A helical minibinder for an archaeal winged helix protein

The target was a winged helix DNA-binding protein, or possibly one domain of it, from Candidatus Nanohaloarchaeota archaeon SVXNc. Its site was a mostly helical surface mixing hydrophobic and charged side chains, faced by the two helices of a 65-residue binder.

Target: MKSKTQSKARELFLKDKPTEIAIAVKRKPSLNARKISETTDTTYSHAVRVLNKMEKLDLLNSKRKGRSKKYSLTEKGDKLSEGLIETFGISPKESELERNLE

Starting binder: HMSEEELFEAAVEEAEKEFEAAKKEIKKKGKGESPDDVEDLIGIIGMIILFEAIELVKALVAAQQ

Predicted structure:
């Protein structure tokens, strides 16, 4: 059972879009912005703006691979995302996602 | 000794004060920016502040053991 303080913290601090984007990159690194926007059900332009802000804050890196930029978490971003997942019960399913390529 | 729950509650209270101050600064500096950009930055800063609170609790729990 989640504590009252845990529920309060989630509501006060965590917004849907930035949190979902961080978790999406944690679950499957090396996605481009189009895939991230599809995963998080947001527009391409909005996802790009959030990704740029997160990169400026040293939460993720981008590298050009082929025709598009690919995103991965920095050490700081990885620790942040892991801490949020552990505290709020969100489980990354990277291996399951790879097995369920649909 | 404080319980882990009491430590978490105290850390969240302090983080809330820090976050409220950060939101005021973001809104002040963000005059003329789109509401979406301001809201996105607030969300990212909120994640960072909460993460720092979680790390503080972990450190305090370890120090009590």
């Amino acid at each position: 059972m989640k504590s009252k303080t845990q529920s309060k913290a989630r509501e006060l601090f965590l917004k849907d879009k930035p949190t979902e984007i961080a978790i999406a990159v944690k679950r499957k690194p090396s996605l481009n912005a189009r895939k991230i926007s599809e995963t998080t059900d947001t527009t391409y332009s909005h996802a790009v703006r959030v990704l740029n802000k997160m990169e400026k804050l040293d939460l993720l890196n981008s590298k050009r691979k082929g025709r598009s930029k690919k995103y991965s978490l920095t050490e700081k971003g990885d620790k942040l995302s892991e801490g949020l997942i552990e505290t709020f019960g969100i489980s990354p399913k990277e291996s399951e996602l790879e097995r369920n390529l649909e | 000794h404080m319980s882990e729950e009491e430590l978490f509650e105290a850390a969240v209270e302090e983080a809330e004060k820090e976050f409220e101050a950060a939101k005021k600064e973001i809104k002040k500096k963000g005059k003329g920016e789109s509401p979406d950009d301001v809201e996105d930055l607030i969300g990212i800063i909120g994640m960072i502040i909460l993460f720092e609170a979680i790390e503080l609790v972990k450190a305090l729990v370890a120090a009590q053991q």

The structures and binding effects here were computed, so they are presumably reasonable guesses rather than measurements. Changes always refer to the binder, and each design was built on the incumbent, the best design up to that point.

Design 1. E9Q (helix 1) and D36T (helix 2) replaced acids that grazed target T5 and R49, respectively. Incorporating them was predicted not to alter affinity, so the start remained the incumbent. Q9 still grazed T5, while T36 met target H46. Neither peripheral charge seemed essential.

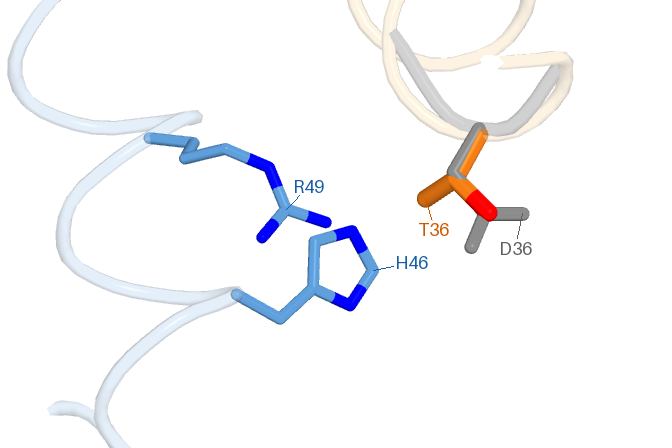
D36T near target H46 and R49, with the old side chain gray, the new one orange and target residues blue. Here and below, any dashes link polar atoms that lie close in one sampled model; the discussion ignores those that don't recur across predictions.

Design 2. F19M changed a helix 1 ring resting on target F13, and L50M a helix 2 leucine against target F13, L14, L84 and F88. The variant's predicted affinity was maintained, and it was not adopted. The methionines kept those contacts except L14, suggesting that flexible hydrophobic side chains could serve here.

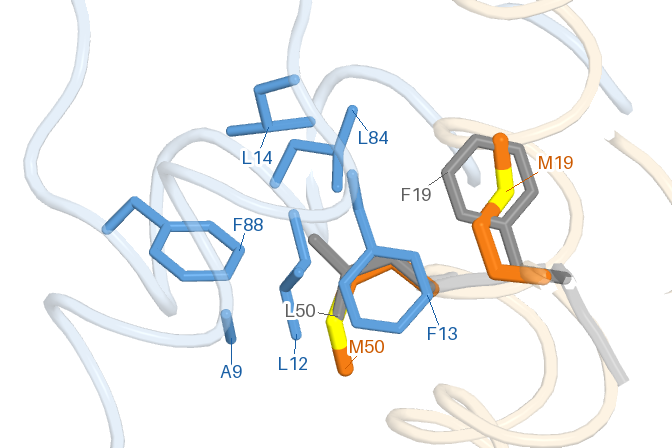
L50M and F19M with target F13, L14, L84 and F88.

Design 3. F8I, F19A and F51Y replaced rings lying on target T5 and Q6, on F13, and on K79 and L80, respectively. With the incumbent as the baseline, they lowered predicted affinity sharply and were dropped. Y51 kept its neighbors, but I8 only brushed Q6, and binder A19 and I49 no longer held F13. Uncovering that exposed ring was a plausible cost.

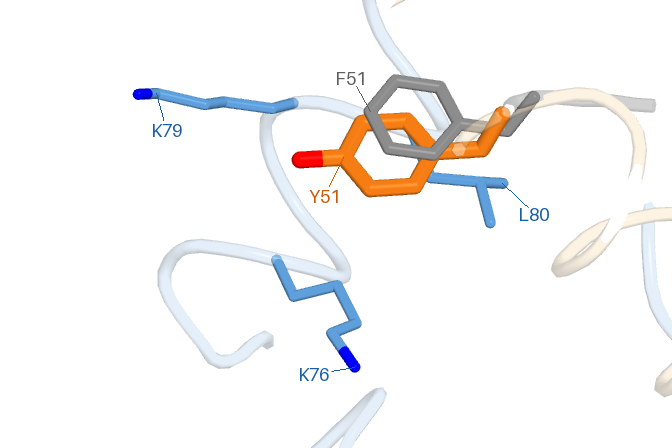
F51Y with target K76, K79 and L80.

Design 4. E9D and A15S changed helix 1 residues near target T5 and F13. M47F changed a helix 2 methionine nestled among target L14, P18, T19, L80 and L84. Basically, the set pushed predicted binding far downward and was discarded. D9 hydrogen-bonded to T5 and S15 stayed on F13, while F47 traded P18 and T19 for target A22. A rigid ring may have fitted this pocket poorly, though it was not tested alone.

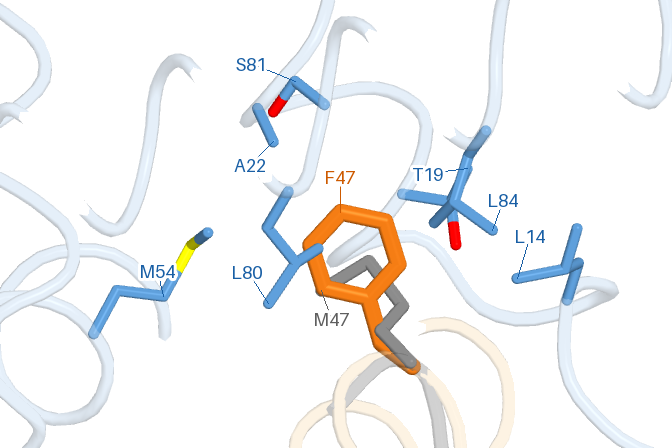
M47F among target L14, T19, A22, L80 and L84.

Design 5. L41F, I44T and F51L altered helix 2, where L41 touched target K53, I44 touched P18, K53, M54 and L57, and F51 touched K79 and L80. Incorporating them was predicted to reduce affinity greatly, so the incumbent stood. F41 added L57, L51 shifted toward target G83 and L84, and T44 kept only M54 and L57. Placing a hydroxyl in this hydrophobic patch may have outweighed new salt bridges elsewhere.

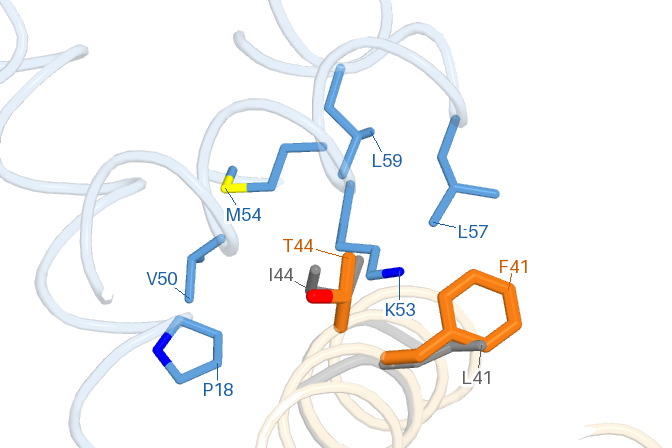
I44T and L41F with target P18, K53, M54 and L57.

Design 6. E9L, at the edge by target T5, came with M47E in the target's L14/P18/L84 pocket and F51L over its K79 and L80. The variant's predicted affinity decreased steeply, and it was set aside. L9 packed against T5, L51 kept its partners, and E47 stayed in the pocket, hydrogen-bonding to target T19. Those bonds probably could not repay the cost of burying a charge.

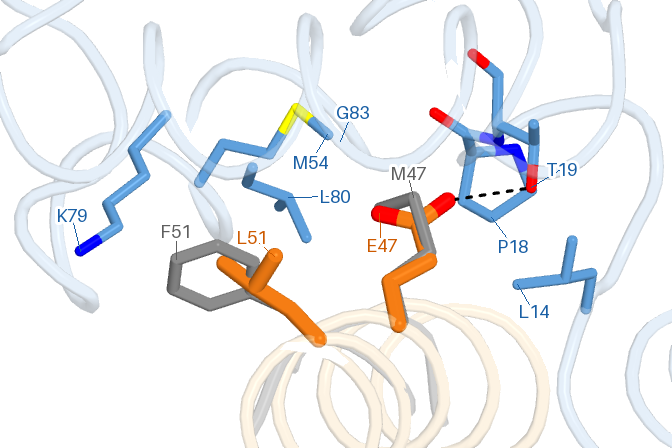
M47E and F51L with target L14, P18, T19, K79 and L80.

Design 7. I44V shortened the side chain against target P18, K53, M54 and L57, and L50I reshaped the one against target F13, L14, L84 and F88. Relative to the incumbent, the pair raised predicted affinity and was carried forward. V44 retained M54 and L57, while I50 lay on target A9, F13 and F88. Salt bridges appeared from binder E39 to target K15 and from binder D40 to target R49. Compact hydrophobic side chains may have seated the helix better; design 5 had formed the same bridges, so these alone were not enough.

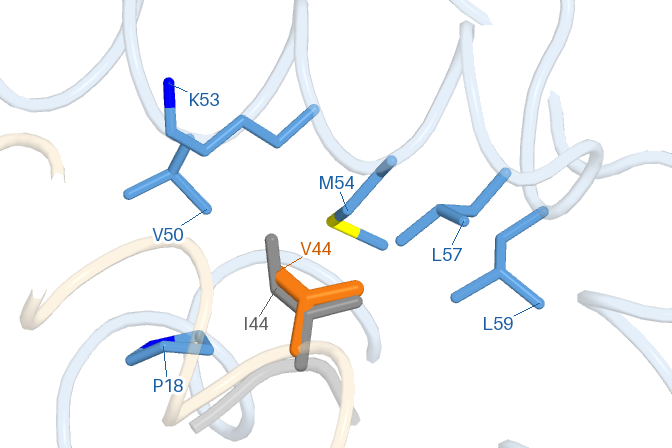
I44V with target P18, K53, M54 and L57.

Design 8. F8L changed the ring on target T5 and Q6, I50F the residue on target A9, F13 and F88, and F51L the ring on target K79 and L80. Basically, they pushed predicted binding downward and were not kept. Both leucines preserved their contacts. F50 reached target L14, L84 and T87 but left F88, and binder I54 lost T87, hinting that the larger ring crowded the interface.

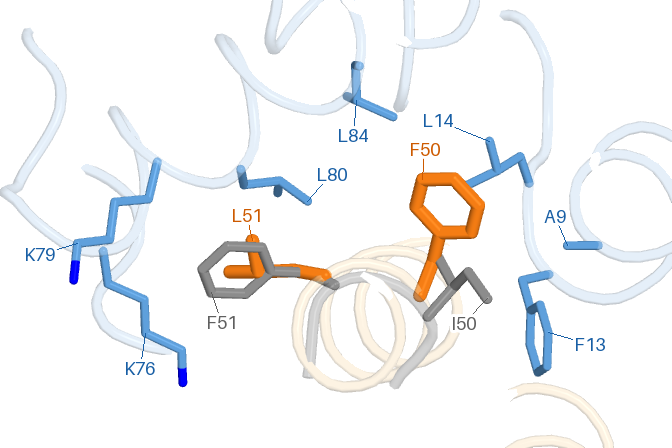
I50F and F51L with target A9, F13, L14, K79, L80 and L84.

Design 9. E18R reversed a helix 1 charge with no steady target contact, and G43A added a methyl where helix 2 skimmed target F13, K15 and P18. Incorporating both was predicted to boost affinity, making this the incumbent. R18 stayed clear of the target, while A43 packed against K15 and P18, although binder E39 lost its salt bridge. Alanine plausibly filled a gap and steadied the helix, but an indirect contribution from R18 remained possible.

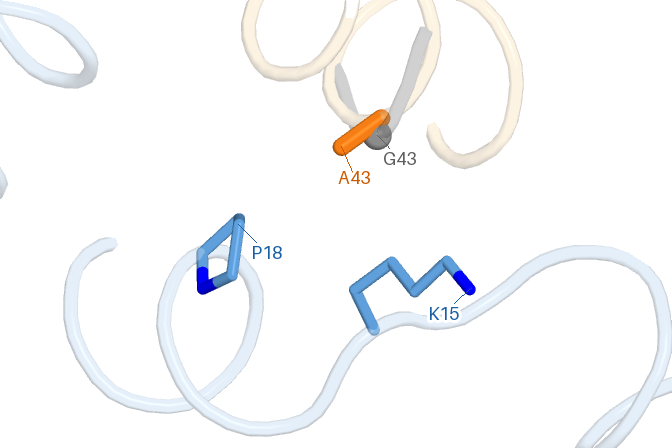
G43A beside target K15 and P18.

Design 10. L41H changed the leucine beside target K53, and V61L a helix 2 residue away from the interface. The variant's predicted affinity held level, leaving the incumbent in place. H41 still lay against K53 and L61 made no lasting contact. Binder D37 lost its salt bridge to K53, apparently at little net cost.

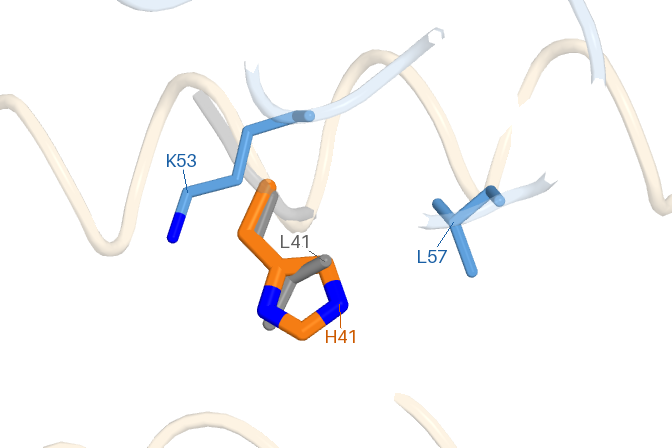
L41H with target K53 and L57.

Design 11. E5W replaced a helix 1 residue grazing target S3. D40N neutralized an aspartate that hydrogen-bonded to target H46, paired with R49 and touched V50. Against the incumbent, the pair lowered predicted affinity and was dropped. W5 found no stable partner. N40 kept H46 and V50, but the R49 salt bridge vanished, as did binder D37's bridge to target K53. Less negative charge likely suited this basic patch poorly.

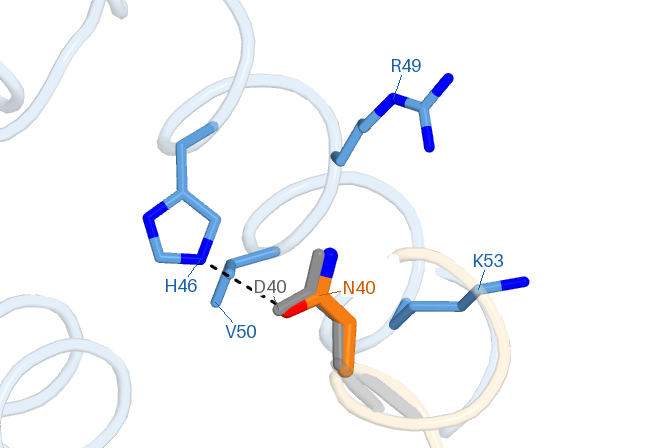
D40N with target H46, R49, V50 and K53.

Design 12. F8Q removed the ring on target T5 and Q6, D37E lengthened the acid paired with target K53, and K58L removed the partner of target E86. Basically, they left predicted binding where it was, and the incumbent stayed. Q8 only skimmed target K2 and T5, E37 kept the K53 bridge, and L58 lost touch with the target. Neither the ring nor the E86 bridge appeared indispensable in this combination.

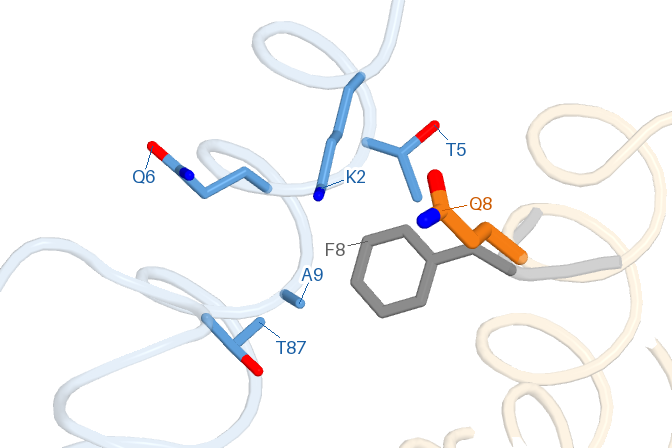
F8Q near target K2, T5 and Q6.

Design 13. E13A changed a helix 1 residue out of contact with the target. On helix 2, I45V trimmed a contact with target L57, and F51S removed the ring on target K79 and L80. Incorporating the three was predicted to boost affinity, and they were carried forward. A13 remained out of contact, V45 only grazed L57, S51 kept L80, and binder E55 now reached K79. Less bulk may have let the helix settle, but the contacts did not clearly explain the gain.

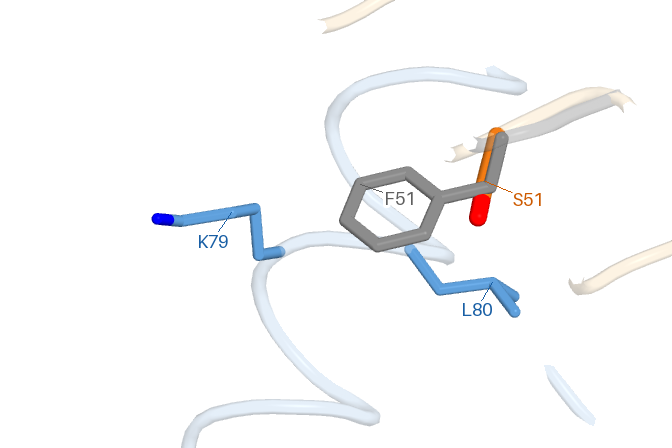
F51S with target K79 and L80.

Design 14. F8K and A15R put positive charges on helix 1, where F8 lay on target T5, Q6 and T87, and A15 on target F13. The variant's predicted affinity decreased drastically, and it was rejected. No reliable bound arrangement emerged, so new contacts could not be read. Arginine may have been too large beside F13, or the lysine-rich target may have repelled the added charges.

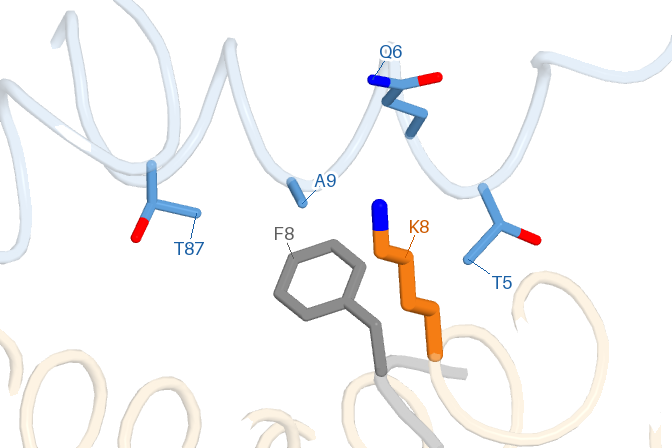
F8K with target T5, Q6, A9 and T87.

Design 15. F19T changed the ring on target F13, D40T the acid engaging target H46, R49 and V50, and L41H the leucine on target K53. With the incumbent as the baseline, they lowered predicted affinity and were not retained. Binder T19 and H41 kept their partners, but T40 lost the H46 hydrogen bond and R49 salt bridge, while binder D37 switched from K53 to R49. Since L41H had been tolerated in design 10, the lost acid or the smaller residue on F13 was the likelier cause.

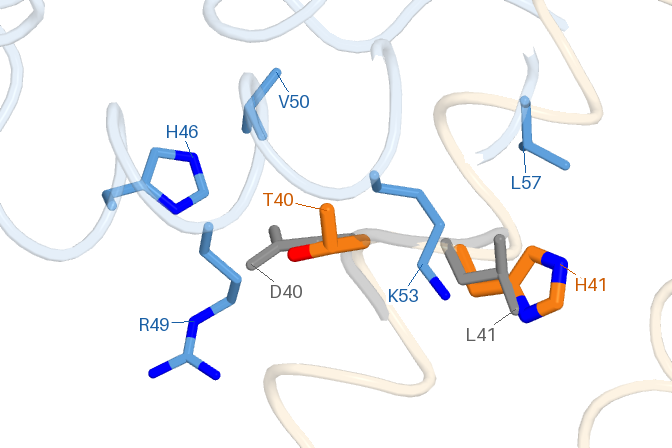
D40T and L41H with target H46, R49, V50 and K53.

Design 16. F8Y added a hydroxyl to the ring on target T5, Q6 and T87, and L41P put proline into helix 2 beside target K53. Basically, the pair pushed predicted binding far downward and was discarded. Y8 kept only T5. P41 still touched K53, but binder D37 lost its bridge there and binder I49 left target F13. Proline, which cannot donate a backbone hydrogen bond, probably distorted the main binding helix.

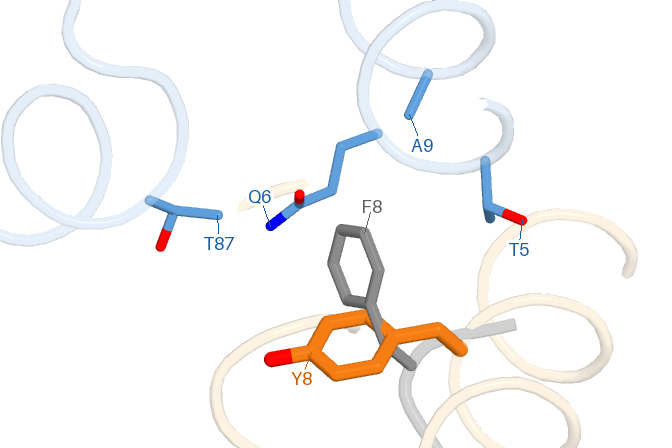
F8Y with target T5, Q6, A9 and T87.

Design 13 was the best overall, carrying E13A, E18R, G43A, I44V, I45V, L50I and F51S. Its predicted binding was far better than that of the start, with a confidently modelled interface.

Final binder: HMSEEELFEAAVAEAEKRFEAAKKEIKKKGKGESPDDVEDLIAVVGMIIISEAIELVKALVAAQQ

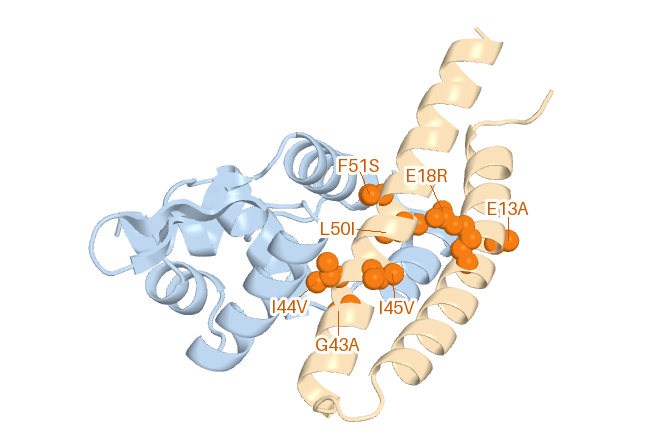
The final complex, with the target pale blue, the binder pale orange and side chains that differ from the start as orange spheres.

The predictions favored an unbroken helix 2 with modestly sized hydrophobic side chains, although no change was tested alone. On the binder, that meant methionine at 47 in the target's L14/P18/T19/L84 pocket, alanine at 43 against K15 and P18, valine at 44 and isoleucine at 48 around L57, and isoleucine at 50 by F13 and F88. Serine sufficed at 51. Target F13 was further covered by binder A15, I49 and a sizeable hydrophobic residue at 19. Aspartate at 40 suited target H46 and R49, supported by an acid at 37 facing K53, while binder positions 36, 41 and 58 allowed some variation.

The predictions disfavored designs with a ring or charge at binder position 47, threonine at 44, phenylalanine at 50, a neutral residue at 40, a small one at 19, proline at 41, or positive charges at 8 and 15 together.